# Reading a minibinder interface, replacement by replacement

Let's begin with a histidine. It sits on an exposed strand, with lysines nearby on either side, in our target, a gamma-butyrobetaine hydroxylase-like N-terminal domain-containing protein from Pseudomonadota.

Here is the target: MIKPTKIHLHKQSKTLEIGFSDNTSQLYQLPAELLRTHSPSAEVRGHGVGQEVLVYGKINVGINSIKPAGNYGLHIYFDDGHDSGIFTWTYLKELGATQDALWESYLEKLKAAGKNRDPHIAVVHFP

And here is our starting minibinder, 76 residues long: MERLERRLEELAKEADRIPSLEEFLRRIRAIIRRHREEEEVDEEDEEIYVFVSPKGNLYILEIKGTGYAELTKPPN

Backbone model:
Amino acid sequence: MIKPTKIHLHKQSKTLEIGFSDNTSQLYQLPAELLRTHSPSAEVRGHGVGQEVLVYGKINVGINSIKPAGNYGLHIYFDDGHDSGIFTWTYLKELGATQDALWESYLEKLKAAGKNRDPHIAVVHFP
Amino acid sequence: MERLERRLEELAKEADRIPSLEEFLRRIRAIIRRHREEEEVDEEDEEIYVFVSPKGNLYILEIKGTGYAELTKPPN
């Protein structure tokens, strides 16, 4: 089973730093916004196929706290009140390894939906 | 690798041979103290370290900045 060796929550930079036992020289830097917008909770993933929720407006989100979830993952407590997802060690590594592609895909989804990372930007669509 | 991680790895190698929980916790406290003395630990930051003994005992060390730490041995 893949497991972390080190997890460091950098609160000021809103970044979760994580290293894994299969390559201790590789440290992933995961922004809170990426974690929040790709949270594995039912609220984000929806309750069925094709019902994934596009999370937006989270450019300023941070992490209040992290807590181990048994021996298989991490509870992450975001400062916007979202705390229902458990990030498994496997999922965290997947996020780390593929984060650039995931972020590019996320930004394209935002643009297509007319949504913004900044919660304070009003978006007006004209037919 | 950070100094704390090296010290935890070395402790892990001996963990199954340490005669008491009290002695094990004393060594953990010493490692935490050195980490806080040697590093500029941000008081708001949170750190989690996971290490495993040769017999497969898993330990989770949580360090809450400069004021709090907790060691947990979850089921394997």

Every structure we discuss is a model, and every effect on binding is an estimate that no experiment has tested.

The binder's first strand pairs with the target's, backbone to backbone: binder E46, I48 and V50 hydrogen-bond to target L9, I7 and T5. The binder's first helix, other strands and loops add contacts around this seam. We compare each variant with the best design so far, which we call the baseline.

## P74V

Swapping in P74V is predicted to give us a stronger binder. In a loop near the binder's C-terminus, the proline rests against target N71, and so does the valine. Valine may let the loop settle more comfortably, but the contacts don't explain the gain. We carry V74 forward.

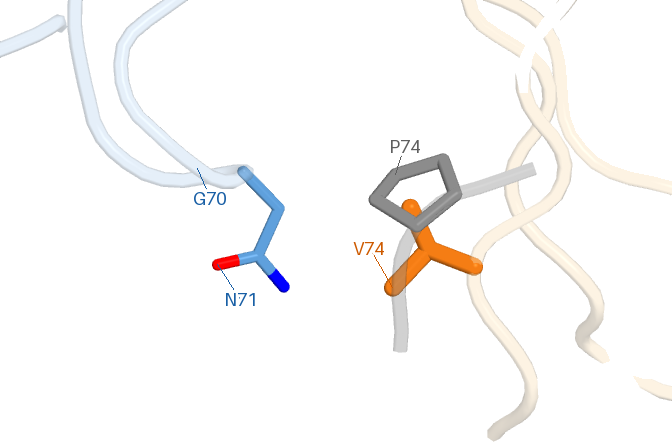
P74V beside target G70 and N71, with the old side chain gray, the new one orange and target residues blue. Only one of the repeated predictions is pictured each time, with dashes for its possible hydrogen bonds; the text goes by what most predictions agree on, which may be fewer bonds.

## D42P+D45E

D42P+D45E gives a far worse binder in the prediction. In the baseline loop, D42 only grazes target Q12, while D45 hydrogen-bonds to target H8 and the K11 backbone. The variant cannot be placed reliably on the target. Proline may distort the loop, or glutamate may overshoot aspartate's partners; we can't separate the two.

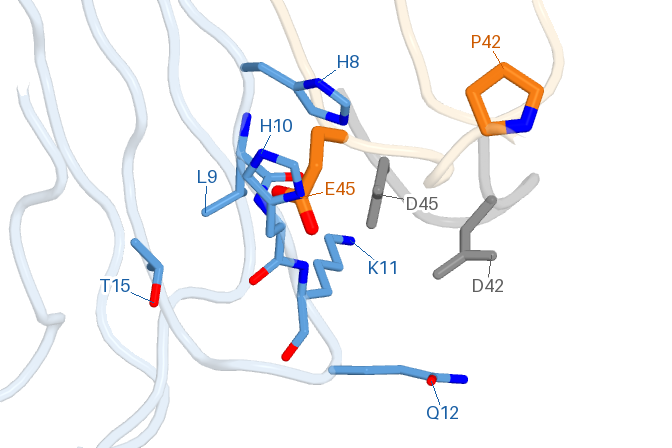
D42P+D45E overlaid on the baseline pose, near target H8, K11 and Q12.

## E62K

What E62K does to predicted binding is leave it about as it is. On the binder's second strand, E62 forms a salt bridge with target K67 and lies against P68. Lysine gives up both and hydrogen-bonds to the backbone of target I66, which may compensate. So that salt bridge looks dispensable here. The baseline keeps E62.

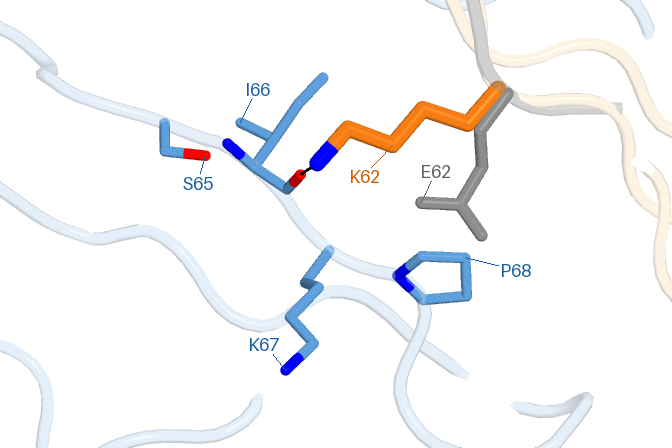
E62K beside target I66, K67 and P68.

## L58I+E62Q

With L58I+E62Q swapped in, we expect a weaker binder. At position 58, on the second strand, isoleucine touches target K3 as leucine does. Q62 trades target K67 and P68 for the I66 backbone, and elsewhere binder E46 loses its hydrogen bond to target S65, and binder E70 its salt bridge to K67. These losses may add up, though we can't blame either replacement alone.

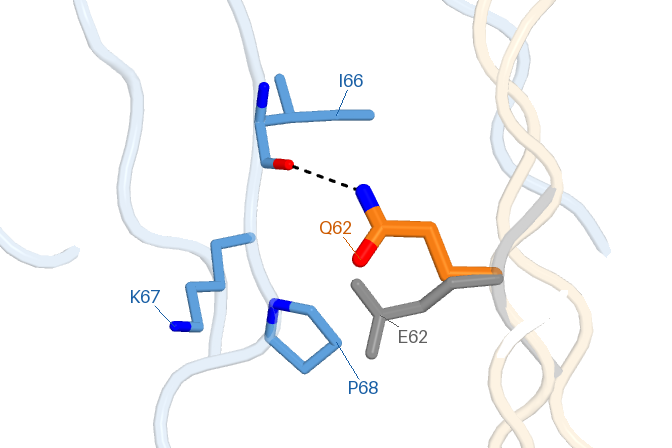
E62Q with target I66, K67 and P68.

## E46W

E46W makes a worse binder, according to the model. The first-strand glutamate forms a salt bridge with target K11 and hydrogen-bonds to S65 and the I66 backbone. Tryptophan keeps the strand pairing and leans on target L9, S65 and I66, but loses those polar side-chain links. Bulk seems a poor substitute for them.

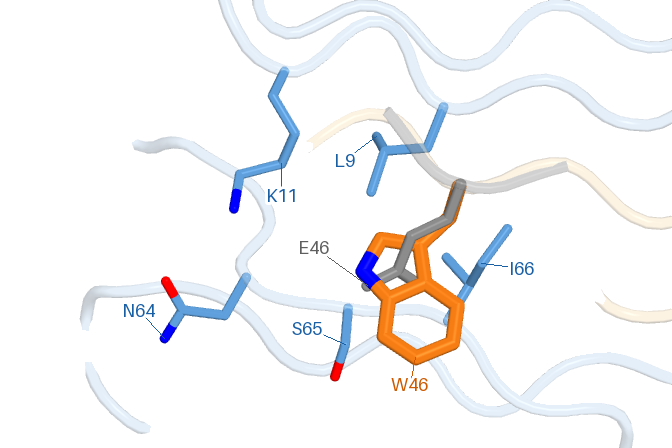
E46W among target L9, K11, S65 and I66.

## I48Y

The computed effect of I48Y is to weaken binding sharply. From the middle of the binder's first strand, I48 nestles against a hydrophobic patch, target I7, I66 and P68. Tyrosine keeps these partners and even adds a hydrogen bond to the I66 backbone. But binder L58, E62 and E70 each lose a contact, suggesting that the ring pushes the neighboring strands away.

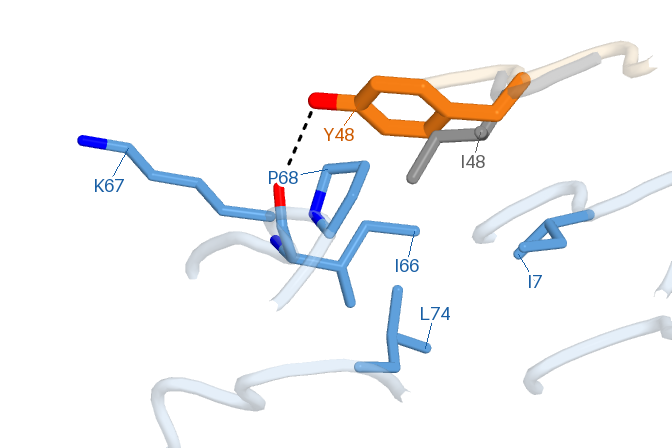
I48Y against target I7, I66 and P68.

## E46K+E47H

Introducing E46K+E47H is expected to leave the binder much weaker. In the baseline, E46 pairs with target K11 and E47 lies against target H8; for the variant, we have no trustworthy arrangement of the complex. A lysine facing K11 plausibly brings repulsion, but the histidine could contribute too.

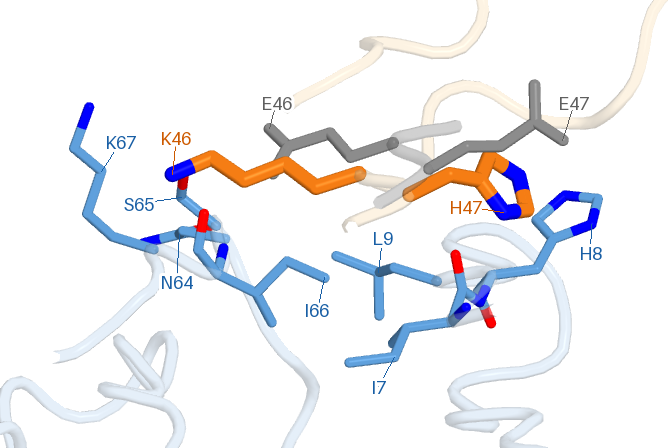
E46K+E47H overlaid on the baseline pose, near target H8, L9, S65 and I66.

## L58E

L58E gives a better binder in the model. Leucine simply touches target K3, whereas glutamate keeps that contact and adds a salt bridge, although the bridges from binder E46 and E70 drop out. A polar side chain probably suits this charged neighbor better than a greasy one. E58 joins V74 in the baseline.

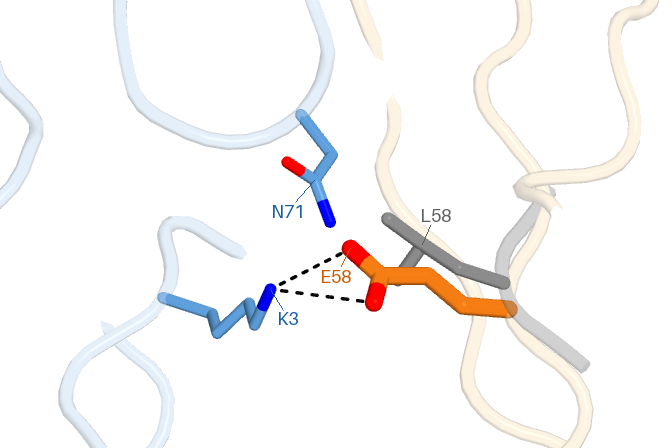
L58E near target K3 and N71.

## D45Y+V74L

What D45Y+V74L does to modeled binding is weaken it greatly. Leucine still meets target N71, as valine does. Tyrosine, however, gives up aspartate's hold on target H8, L9 and K11 and finds no lasting partner. That points toward position 45, though this pair doesn't isolate it.

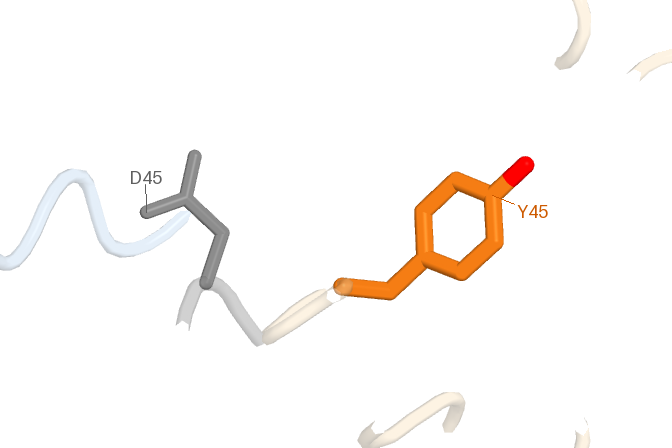
D45Y, with the baseline binder overlaid on the variant's pose and no target residue near enough to draw.

## E62D

Swapping in E62D leaves a far weaker binder by our estimate. The charge is the same, but the side chain is one carbon shorter; it loses the salt bridge to target K67 and only brushes P68. Remember that lysine is tolerated here, so reach may matter more than charge.

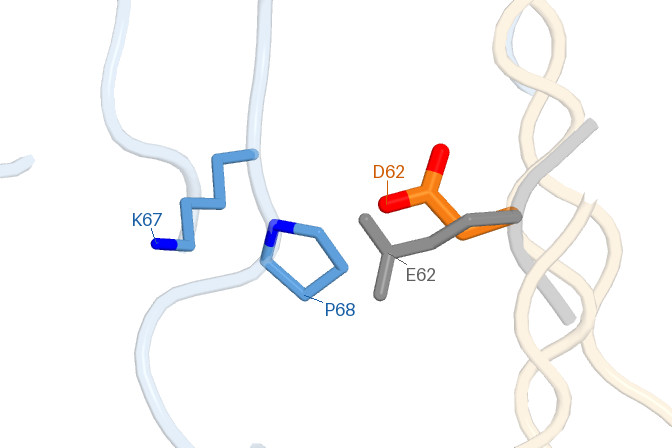
E62D beside target K67 and P68.

## I48F

I48F comes out as a much worse binder in the prediction. Phenylalanine preserves the backbone bond to target I7 and contact with I66 and P68, but no longer packs against I7 or K67. Binder I60 also comes off P68. As with tyrosine, an aromatic ring seems the wrong shape for this patch.

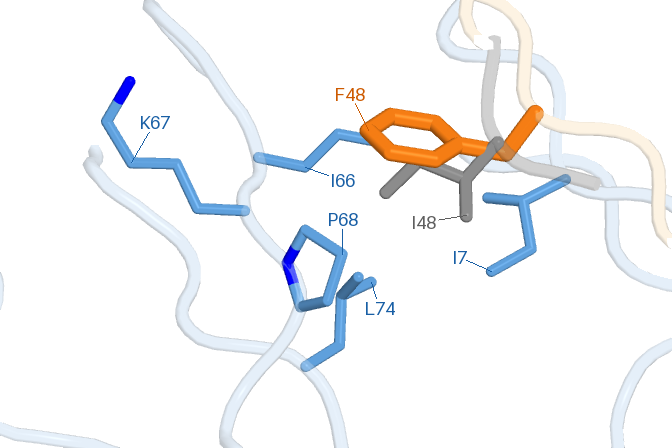
I48F against target I7, I66, K67 and P68.

## D45L

D45L is predicted to weaken binding severely, and here position 45 changes alone. Leucine still touches target H8, but it cannot make aspartate's hydrogen bonds to that histidine and the K11 backbone. The two side chains are similar in shape, so we infer that the polar tip is what counts.

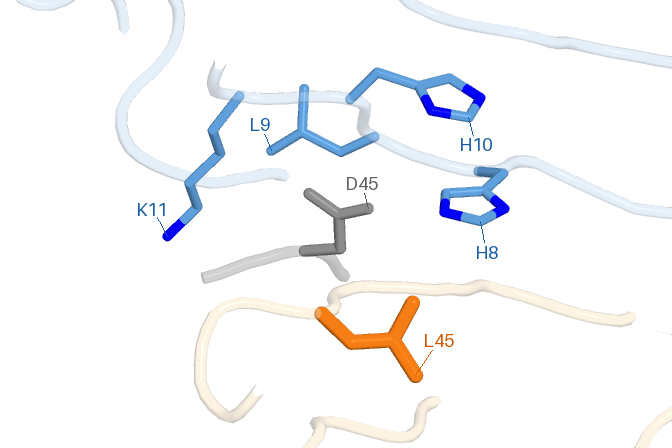
D45L alongside target H8, L9, H10 and K11.

## E62W

Put in E62W, and we expect a far weaker binder. Tryptophan lies against target K67 and P68, with neither glutamate's salt bridge nor the backbone hydrogen bond that lysine finds. Perhaps this position needs a flexible side chain that can reach a polar partner.

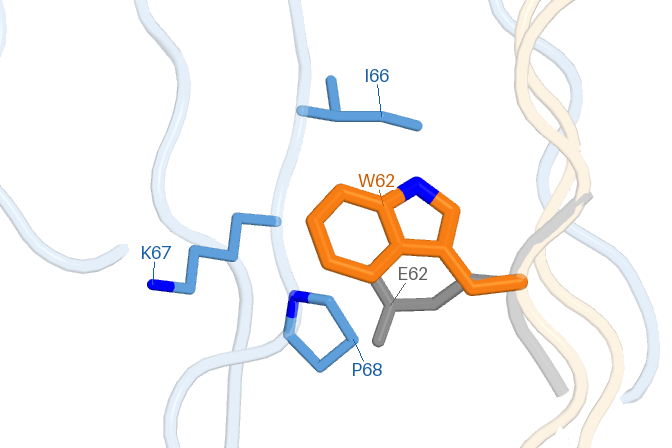
E62W next to target I66, K67 and P68.

## E70L

E70L yields a far worse binder in the calculation. On the third strand, the baseline's E70 only skims target K67, and leucine makes no persistent contact. Binder I60 and V74 also lose touch with target P68 and N71. The sheet may shift, or miss an acid near K67, but the direct contacts hardly explain so large a drop.

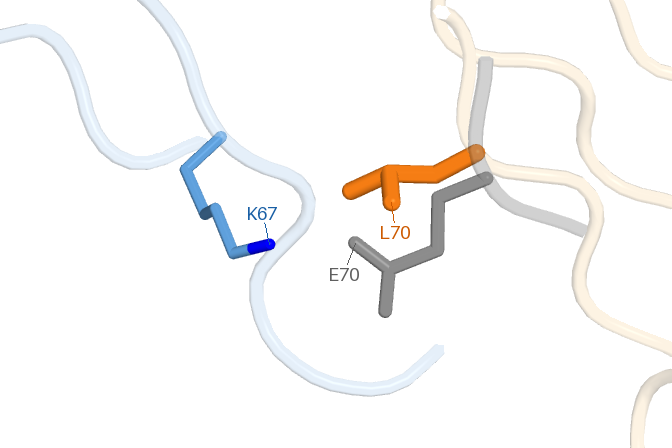
E70L with target K67.

## E5D+Y49Q

What E5D+Y49Q does to predicted binding is weaken it. E5, on the binder's first helix, and Y49, on its first strand, both press against target K6. Aspartate retains E5's salt bridge but not its packing, and glutamine only grazes target T5 and K6. Covering the lysine's hydrocarbon stem may matter, though we can't apportion the loss.

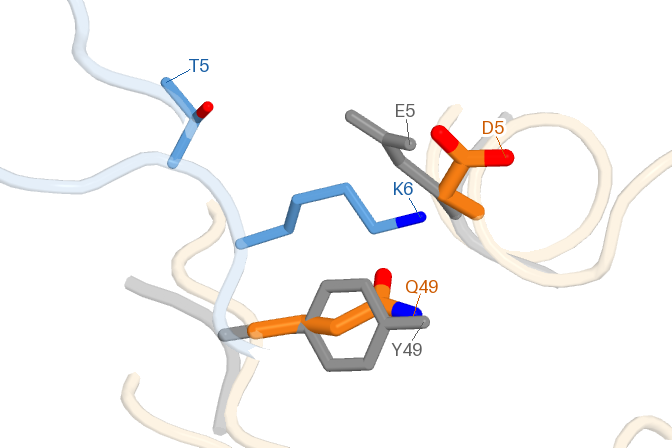
E5D+Y49Q around target T5 and K6.

## E9R+E47L

Bringing in E9R+E47L is predicted to make the binder stronger. On the first helix, E9 has no stable target partner, while arginine reaches the backbone of target T5 with a hydrogen bond. L47 rests on target H8, as the glutamate does. Elsewhere, binder K64 gains hydrogen bonds to target S65 and the I66 backbone, and binder E46 regains its bridge to K11. This comparison alone can't divide the credit, and both replacements enter the baseline.

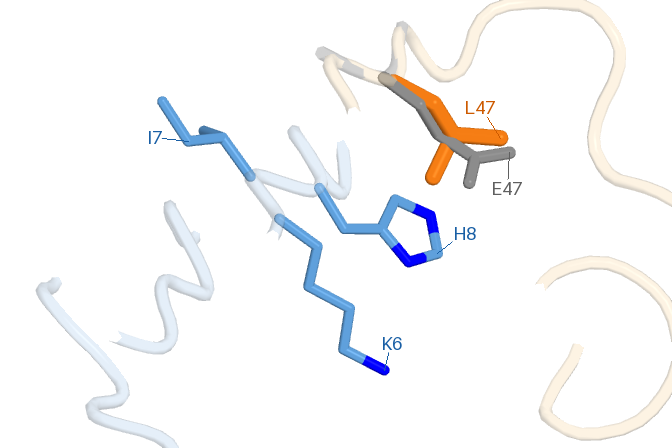
E47L beside target K6, I7 and H8.

## E46D+E58Q

E46D+E58Q is modeled as a worse binder. The shorter D46 keeps its bonds to target L9, K11 and I66 but loses S65, as does binder K64. Q58 exchanges the salt bridge with target K3 for a hydrogen bond and packing. The thinner network around S65 is a plausible cause, but either replacement could contribute.

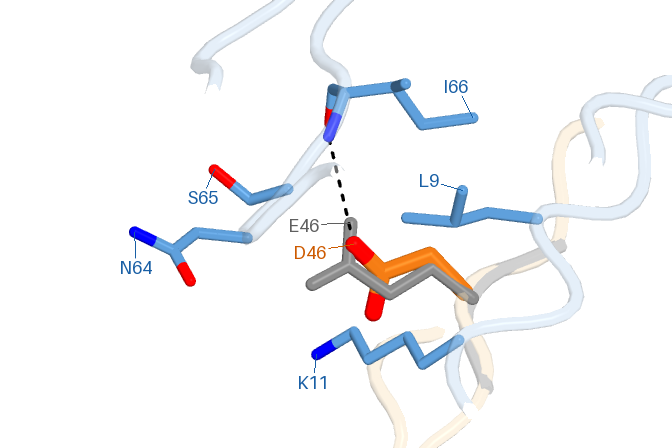
E46D among target L9, K11, S65 and I66.

## L47E

L47E leaves computed binding essentially unchanged. Either side chain lies against target H8. Binder K64's hydrogen bonds and E46's salt bridge disappear, while binder E2 gains a bridge to target K6. Since this undoes half of E9R+E47L at little cost, R9 probably supplies most of that pair's gain. The baseline keeps L47.

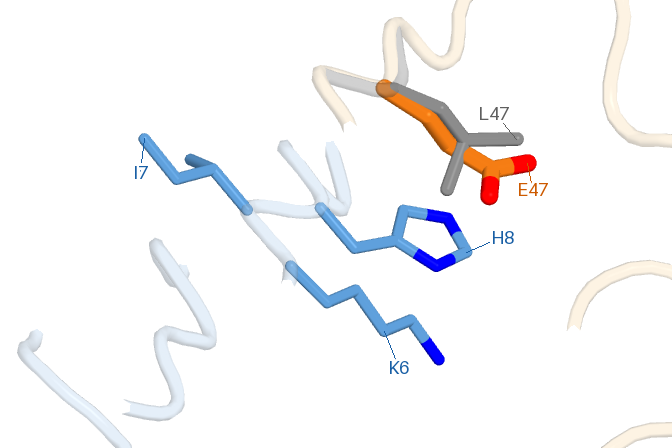
L47E beside target K6, I7 and H8.

## E58H

With E58H swapped in, we expect about as good a binder. Histidine loses the salt bridge and scarcely reaches target K3, while the backbone of binder P75 gains a hydrogen bond to target N71. So glutamate's advantage over leucine may owe more to polarity than to the bridge itself. We keep E58.

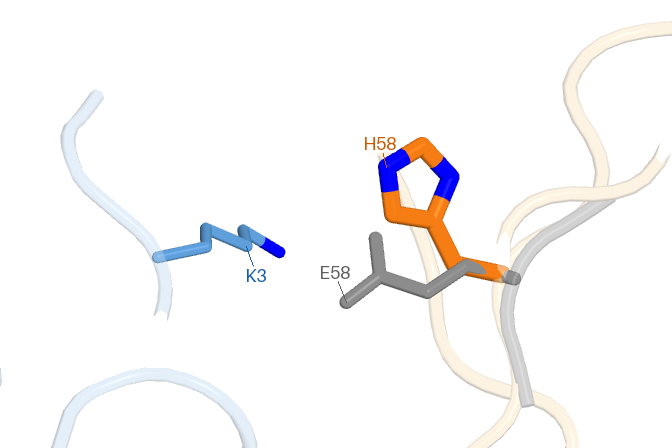
E58H near target K3.

## The design we end with, and what this target wants

The best design overall is E9R+E47L+L58E+P74V, predicted to bind far better than the start.

Here is its sequence: MERLERRLRELAKEADRIPSLEEFLRRIRAIIRRHREEEEVDEEDELIYVFVSPKGNEYILEIKGTGYAELTKVPN

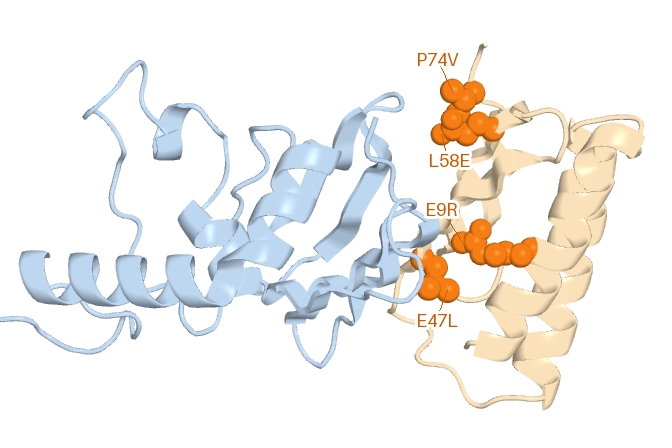
The final complex, with the target pale blue, the binder pale orange and side chains that differ from the start as orange spheres.

So what do the predictions favor? At the center, they favor a binder strand paired with the target's backbone and held by closely fitting side chains. That means aspartate at binder position 45 for target H8 and the K11 backbone, glutamate at 46 for K11, S65 and I66, and isoleucine at 48 for the hydrophobic patch. Position 47 accepts leucine or glutamate.

Around that center, they favor long or polar binder residues: arginine at 9 reaching the target's T5 backbone, E5 and Y49 together covering target K6, glutamate or histidine at 58, glutamate or lysine at 62, and glutamate at 70. In the terminal loop, valine at 74 is preferred to proline.

And they steer us away from aromatic rings at 48, tryptophan at 46 or 62, leucine at 45 or 70, and a shortened acid at 62. Even on this lysine-rich surface, predicted binding depends on a side chain's length and shape as well as its charge.